Biochemist: The target is the bacterial hydrogenase assembly protein HypC: MCLAIPMKIKIIRGEFAQVEAGRLKRQINIQLLSSLKKGDYVIVHAGFAIKKLDPEQAKETLRMFDEIH

The starting binder is a nanobody, numbered sequentially along its chain: QVQLQESGGGLVQAGGSLRLSCATSTHLSDFTLMAWFRQAPGKEREFVAVLLIDEDITDYANSVKNRFTISRDNAKNTVYLQMNSLKPEDTAVYYCAALDLSGPGERNPRLSNWGQGTQVTVSS

A model of the two together, with the target as the first chain:
């Protein structure tokens, strides 16, 4: 199973949010999660945010991606 | 046109259980994911549970975790929501929704199919 890159919420607009991971930017659907805020990190599947990461999980996972390349 | 139909709602005492069904007019393999949402009067619709069809992965809102279980029966083209230890705050209209296979390729995927809802009322 591939390691998913956490994406950071930058803007929330209704059912959608703009998210970033490095230079990767995309718009995703956030209906499957509650209480998301700008700055939160999420895991994305099929264009939907499916899991909110706590800040420590997000930092750890991002550190791992930086080390791999 | 794909149709989703919820059933199994009703009146139940706190602490009781109900199982909701969401029957589809097509194979479950035609969907990327299926989810349950609920809406109480005067409140915004909120996420309850999701099933990623091919991955067979489930997730839940914190408010229902360990009390609700989403499952499926592929032969009956049906997804279920088993609701245990029901509380008055679980009172709502429950909707099932689905993302079809074309959705993940779209720029802004939406839950393309929604049921009409089934009422769940939990008395104290």
């Amino acid at each position: 199973m591939c390691l998913a890159i956490p994406m950071k919420i930058k803007i929330i607009r209704g059912e959608f949010a703009q998210v970033e991971a490095g230079r990767l930017k995309r718009q995703i659907n956030i209906q499957l999660l509650s209480s998301l805020k700008k700055g939160d990190y999420v895991i994305v599947h099929a264009g939907f945010a499916i899991k909110k990461l706590d800040p420590e999980q997000a930092k750890e996972t991002l550190r791992m991606f930086d080390e791999i390349h | 046109q794909v149709q989703l139909q919820e059933s199994g709602g009703g009146l139940v005492q706190a602490g009781g259980s109900l199982r909701l069904s969401c029957a589809t007019s097509t194979h479950l393999s035609d969907f990327t994911l299926m989810a349950w949402f609920r809406q109480a009067p005067g409140k915004e619709r909120e996420f309850v549970a999701v099933l990623l069809i091919d991955e067979d992965i489930t997730d839940y809102a914190n408010s229902v975790k360990n009390r609700f279980t989403i499952s499926r029966d592929n032969a009956k083209n049906t997804v279920y929501l088993q609701m245990n230890s029901l509380k008055p705050e679980d009172t709502a209209v429950y909707y099932c929704a689905a993302l079809d296979l074309s959705g993940p390729g779209e720029r802004n995927p939406r839950l393309s199919n929604w049921g009409q809802g089934t009422q769940v009322t939990v008395s104290s």

How does it sit on HypC?

Structural biologist: It has no reliable predicted position. All structures and outcomes here are computed rather than measured, and real binding may differ.

Biochemist: Then its original contacts are unknown. Is the nanobody mutation pair E55→F + N108→S, in CDR2 and CDR3, likely to harm binding?

Structural biologist: Yes, it is predicted to be harmful. Neither design docks convincingly, so contacts offer no explanation. The start remains the current lead.

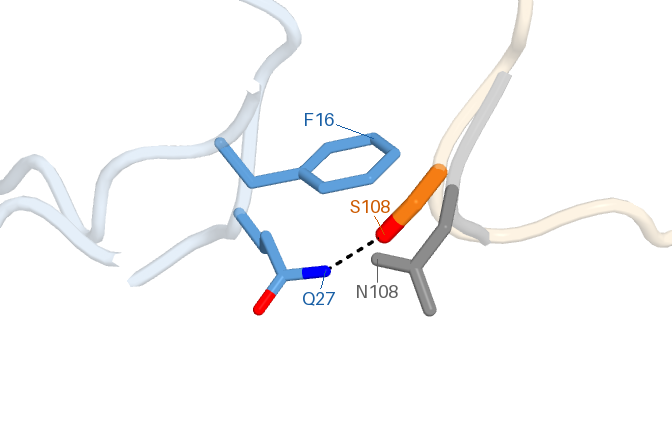
N108→S is shown with target F16 and Q27, with the old side chain gray, the new one orange and target residues blue. These views use one predicted model apiece and draw its polar contacts as dashes; a bond that most other predictions lack is treated as absent in the text.

Biochemist: Does P104→Q + N108→T, both in CDR3, bind more tightly or more loosely?

Structural biologist: Neither; predicted binding is about the same. Placement is still uncertain, and the start stays.

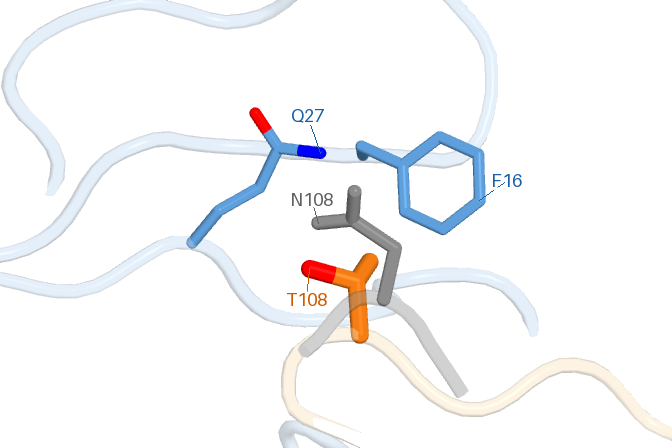
N108→T is shown with target F16 and Q27.

Biochemist: Does N108→R + P109→V, in the same loop, make it stick better?

Structural biologist: No, modelled binding is worse, again with no dependable structure to explain why. Both mutations are dropped.

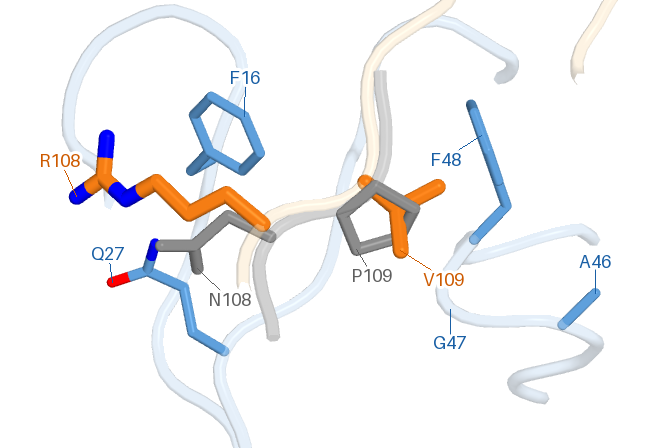
N108→R + P109→V is shown with target F16, Q27, A46, G47 and F48.

Biochemist: Is it a worse binder after E55→L + L111→F, in CDR2 and CDR3?

Structural biologist: No, it is predicted to bind better and becomes the current lead. A definite pose emerges, with L55 against target H45 and F111 against target F48. A greasy contact on the histidine ring and an aromatic pairing may anchor it, though neither mutation can be credited alone.

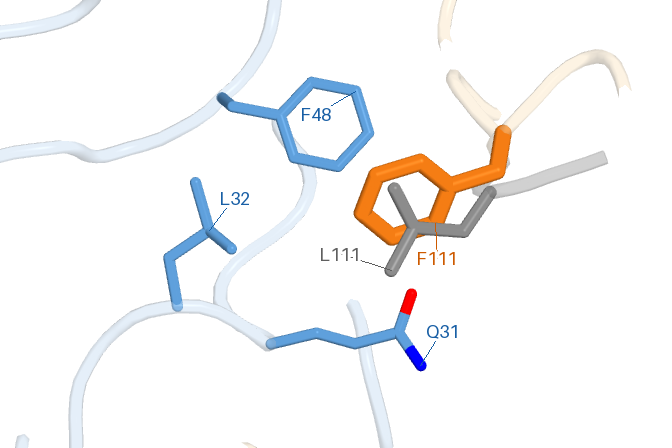
L111→F is shown with target Q31, L32 and F48.

Biochemist: In this lead, CDR1's A35 grazes target L32, and CDR2's D59 grazes target I50. Does A35→R + D59→S outperform it?

Structural biologist: No, it underperforms badly in the prediction and loses its defined pose. A long, charged arginine may fit poorly beside leucine, though serine could contribute too.

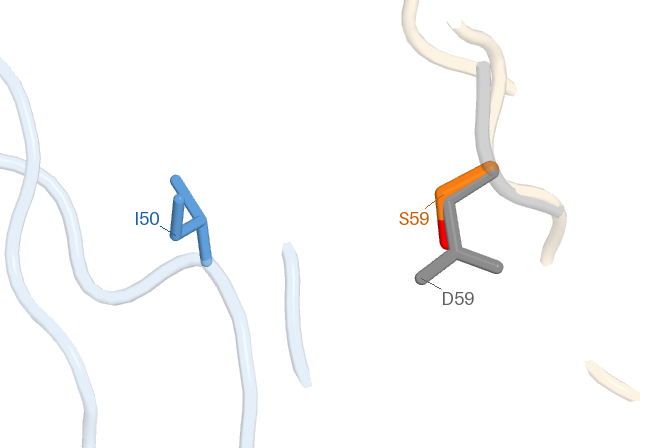
D59→S, overlaid on the earlier pose, is shown with target I50.

Biochemist: A35→F + L55→V changes that alanine and the leucine on target H45. Is it likely to be harmful?

Structural biologist: Yes, predicted binding falls sharply, and placement becomes uncertain. Phenylalanine may crowd a small space, or the shorter valine may miss the histidine.

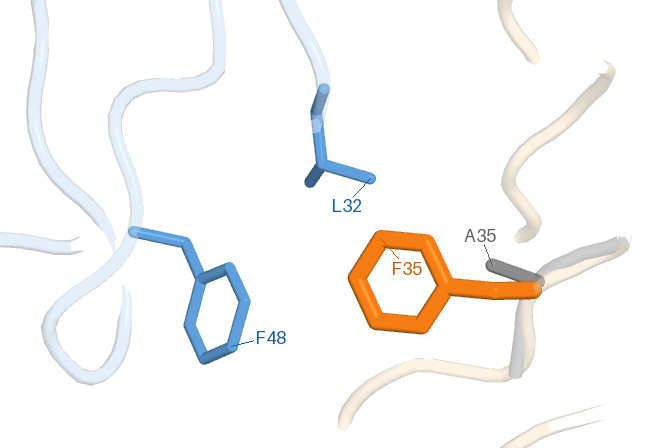
A35→F, overlaid on the earlier pose, is shown with target L32 and F48.

Biochemist: CDR2's D54 rests against target H45 and hydrogen-bonds to it, while CDR3's L99 meets target F48. Does D54→S + L99→I bind more tightly or more loosely?

Structural biologist: Far more loosely, by prediction, with no settled pose. Serine may be too short for that hydrogen bond, and isoleucine's earlier branch may spoil the packing.

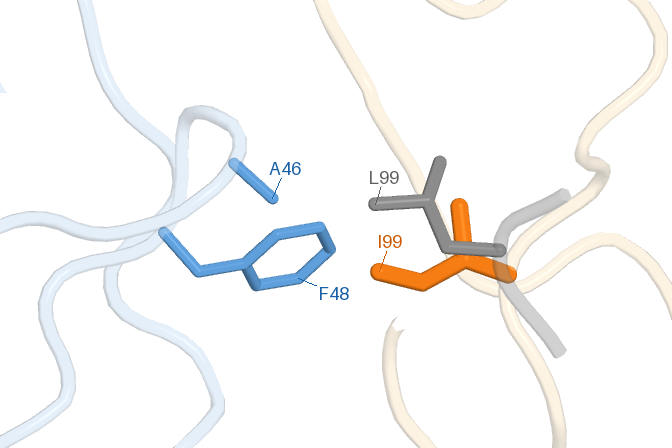
L99→I is shown with target A46 and F48.

Biochemist: CDR2's V50 lies against target L32, and P104 brushes target A46. Does V50→A + P104→L make it stick better?

Structural biologist: No, expected binding worsens and the docking is unclear, so the lead stands. Alanine may leave a hydrophobic gap, or leucine may be too bulky at 104.

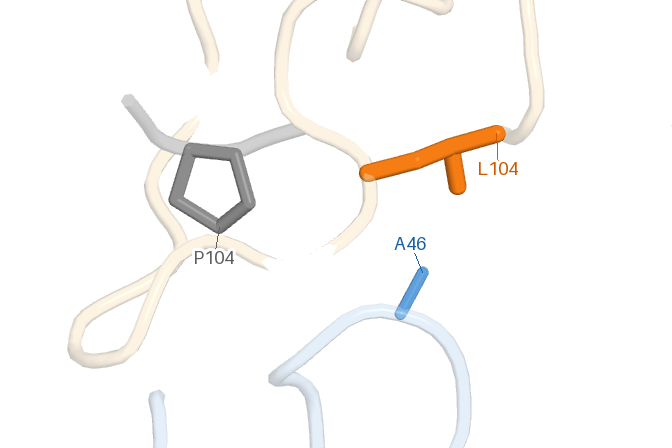
P104→L, overlaid on the earlier pose, is shown with target A46.

Biochemist: D54→Y + D59→W replaces the aspartates by target H45 and I50. Is that a worse binder?

Structural biologist: Yes, it is predicted to bind worse and cannot be placed reliably. Losing D54's hydrogen bond or accommodating two large rings could be responsible.

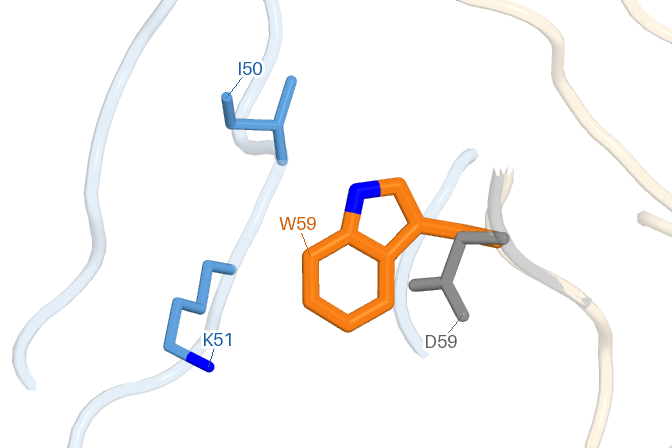
D59→W, overlaid on the earlier pose, is shown with target I50 and K51.

Biochemist: CDR1's L33 only skims target L32, and CDR2's L52 sits on target I50. Does L33→F + L52→M outperform the current lead?

Structural biologist: Yes, it does in the prediction, and it takes over. F33 contacts target L32, H45, A46 and F48, while M52 keeps target I50. F111 gains target L32, although P109 loses its packing against target F16, Q27 and N29. The new ring plausibly fills a hydrophobic hollow, but flexible methionine may also help.

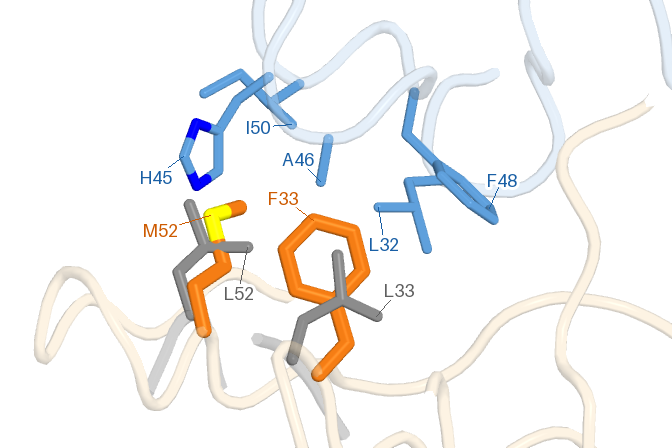
L33→F + L52→M is shown with target L32, H45, A46, F48 and I50.

Biochemist: L55 still meets target H45. P109 now touches target I28 and G47, with a backbone hydrogen bond to target N29. Is L55→P + P109→V likely to hurt?

Structural biologist: Yes, the predicted harm is large, and no clear pose remains. Adding one proline and removing another may distort both loops.

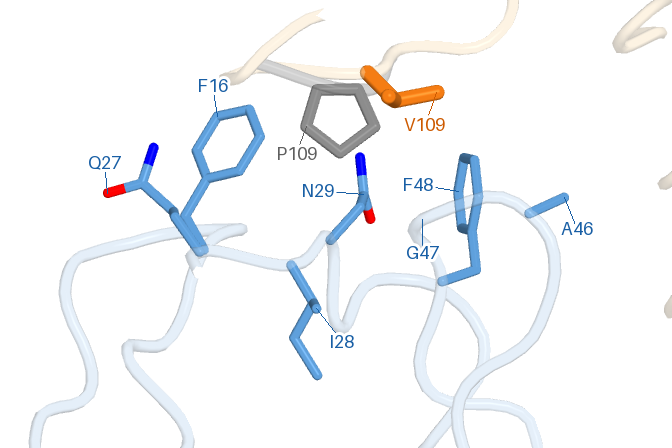
P109→V is shown with target residues including I28, N29 and G47.

Biochemist: V50 and F111 both contact target L32, and F111 also meets target F48. Is V50→A + F111→W tighter or looser?

Structural biologist: Much looser in the model, without a trustworthy placement. Shrinking one side chain and enlarging the other may upset the fit around that leucine.

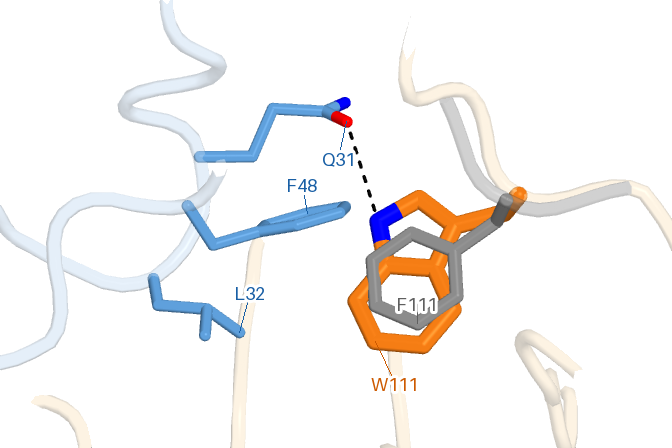
F111→W is shown with target Q31, L32 and F48.

Biochemist: Does L55→F + F111→W stick better, pairing that tryptophan with a change at the target H45 contact?

Structural biologist: No, predicted binding is worse, so the lead stays. F55 retains target H45, while W111 keeps target L32 and F48 and adds a hydrogen bond to target Q31. P109 regains packing against target F16, Q27 and N29, but N108 loses target F16. These contacts don't readily explain the decline.

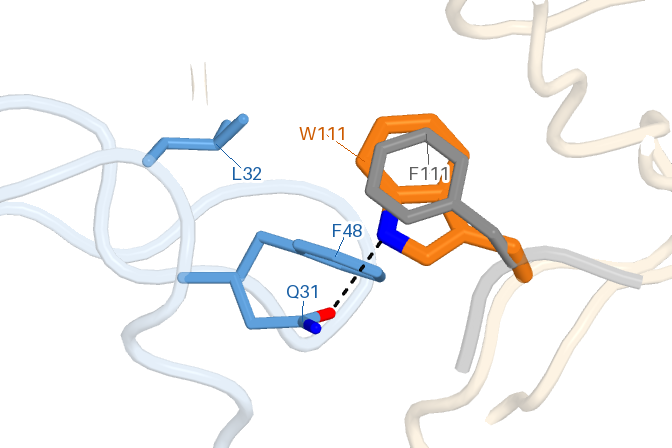
F111→W is shown with target Q31, L32 and F48.

Biochemist: F33 nestles among target L32, H45, A46 and F48, while CDR3's R107 just reaches target Q27. Is F33→V + R107→P a worse binder?

Structural biologist: Yes, far worse by prediction, with its position unresolved. Valine probably cannot span that patch, and proline may bend CDR3 unfavorably.

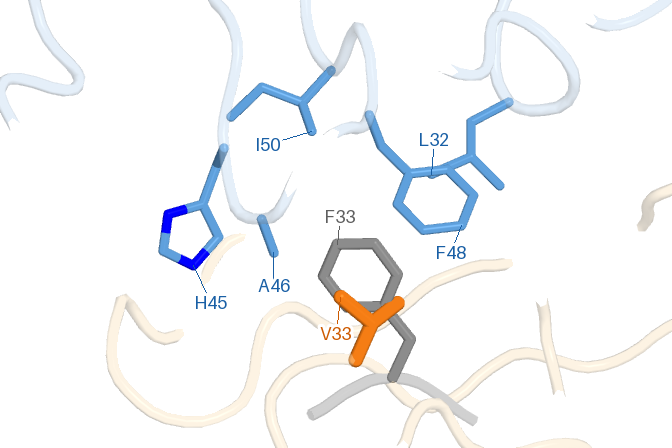
F33→V is shown with target L32, H45, A46, F48 and I50.

Biochemist: L55→P + D59→G alters the contact with target H45 and the slight one with target I50. Does it outperform the current lead?

Structural biologist: No, it is expected to underperform greatly, and it docks ambiguously. Proline restricts the backbone and glycine loosens it, so either could reshape CDR2.

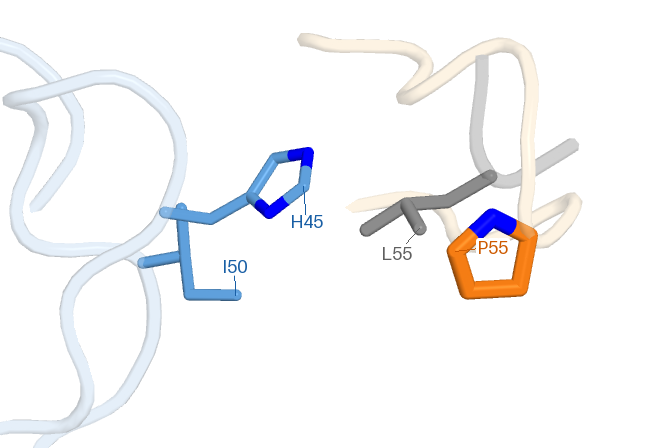
L55→P is shown with target H45 and I50.

Biochemist: N108 leans on target F16 and hydrogen-bonds to target Q27. Is F33→V + N108→R, which also removes the ring from the target L32 patch, likely to be harmful?

Structural biologist: Yes, very harmful in the prediction, leaving no convincing pose. Valine may underfill the patch, while arginine may overshoot asparagine's partner.

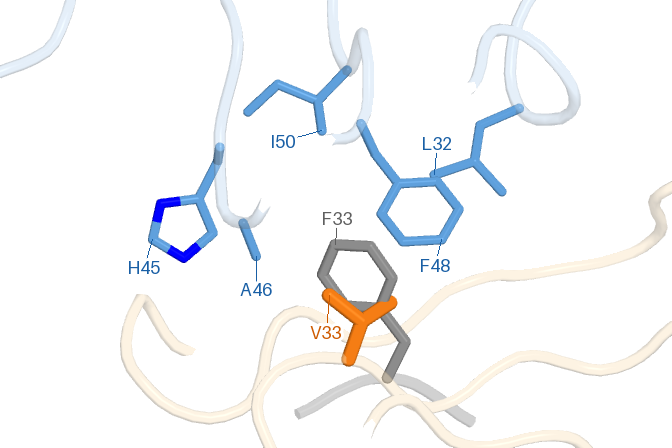
F33→V is shown with target L32, H45, A46, F48 and I50.

Biochemist: Neither P104 nor E106 in CDR3 has a consistent target contact in the current lead. Does P104→A + E106→G bind more tightly or more loosely?

Structural biologist: More tightly, as modelled, and both mutations are kept. A104 settles against target A46, while G106 has no steady partner. R107 gains a backbone hydrogen bond to target Q27, and P109 leaves target I28. Added flexibility may let the loop seat better, though the two effects aren't separated.

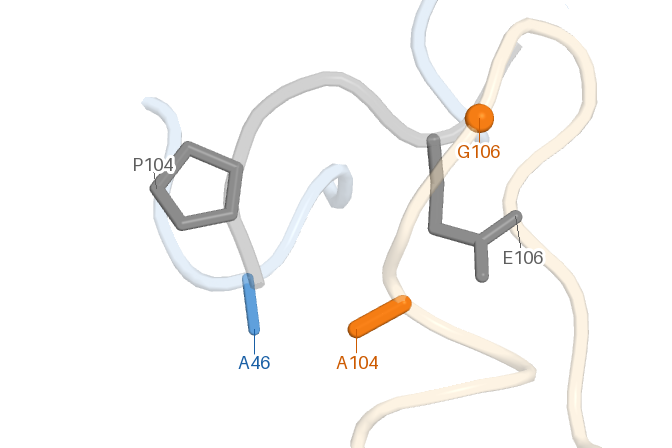
P104→A + E106→G is shown with target A46, with the old binder overlaid on the new pose.

Biochemist: Which design is best overall?

Structural biologist: That one, carrying L33→F + L52→M + E55→L + P104→A + E106→G + L111→F. Its interface is confidently modelled, and its predicted binding is far better than the start's.

Its sequence is: QVQLQESGGGLVQAGGSLRLSCATSTHLSDFTFMAWFRQAPGKEREFVAVLMIDLDITDYANSVKNRFTISRDNAKNTVYLQMNSLKPEDTAVYYCAALDLSGAGGRNPRFSNWGQGTQVTVSS

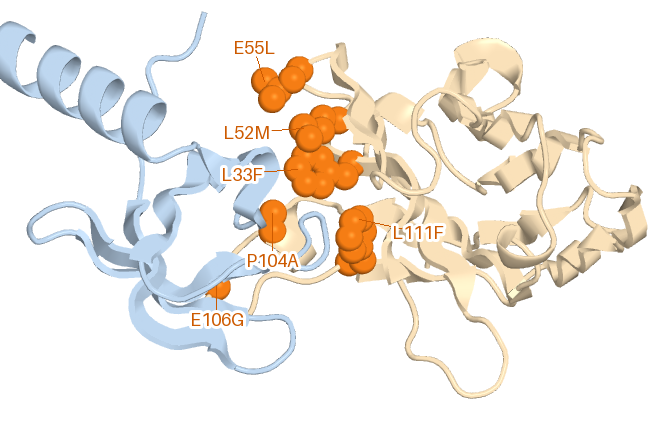
The final complex shows the target in pale blue and the binder in pale orange, with side chains that differ from the start as orange spheres.

Biochemist: What does HypC want from a binder?

Structural biologist: The predictions favor close hydrophobic cover of target L32 and F48, using aromatic F33 and F111, aliphatic V50 and L99, and framework F47. Framework F37 lies against target Q31, and M52 covers target I50. Target H45 takes both a hydrogen bond from D54 and a nonpolar contact from L55.

In CDR3, they favor small residues at 104 and 106 together. N108, P109 and R110 gather on target F16, while R107 and N108 hydrogen-bond to target Q27 and P109 makes a backbone hydrogen bond to target N29.

They disfavor shrinking binder positions 33 or 50, bulk at 35, replacing D54, proline at 55 and tryptophan at 111, even when it adds a hydrogen bond. Because the mutations come in pairs, each of these single-position preferences is an inference.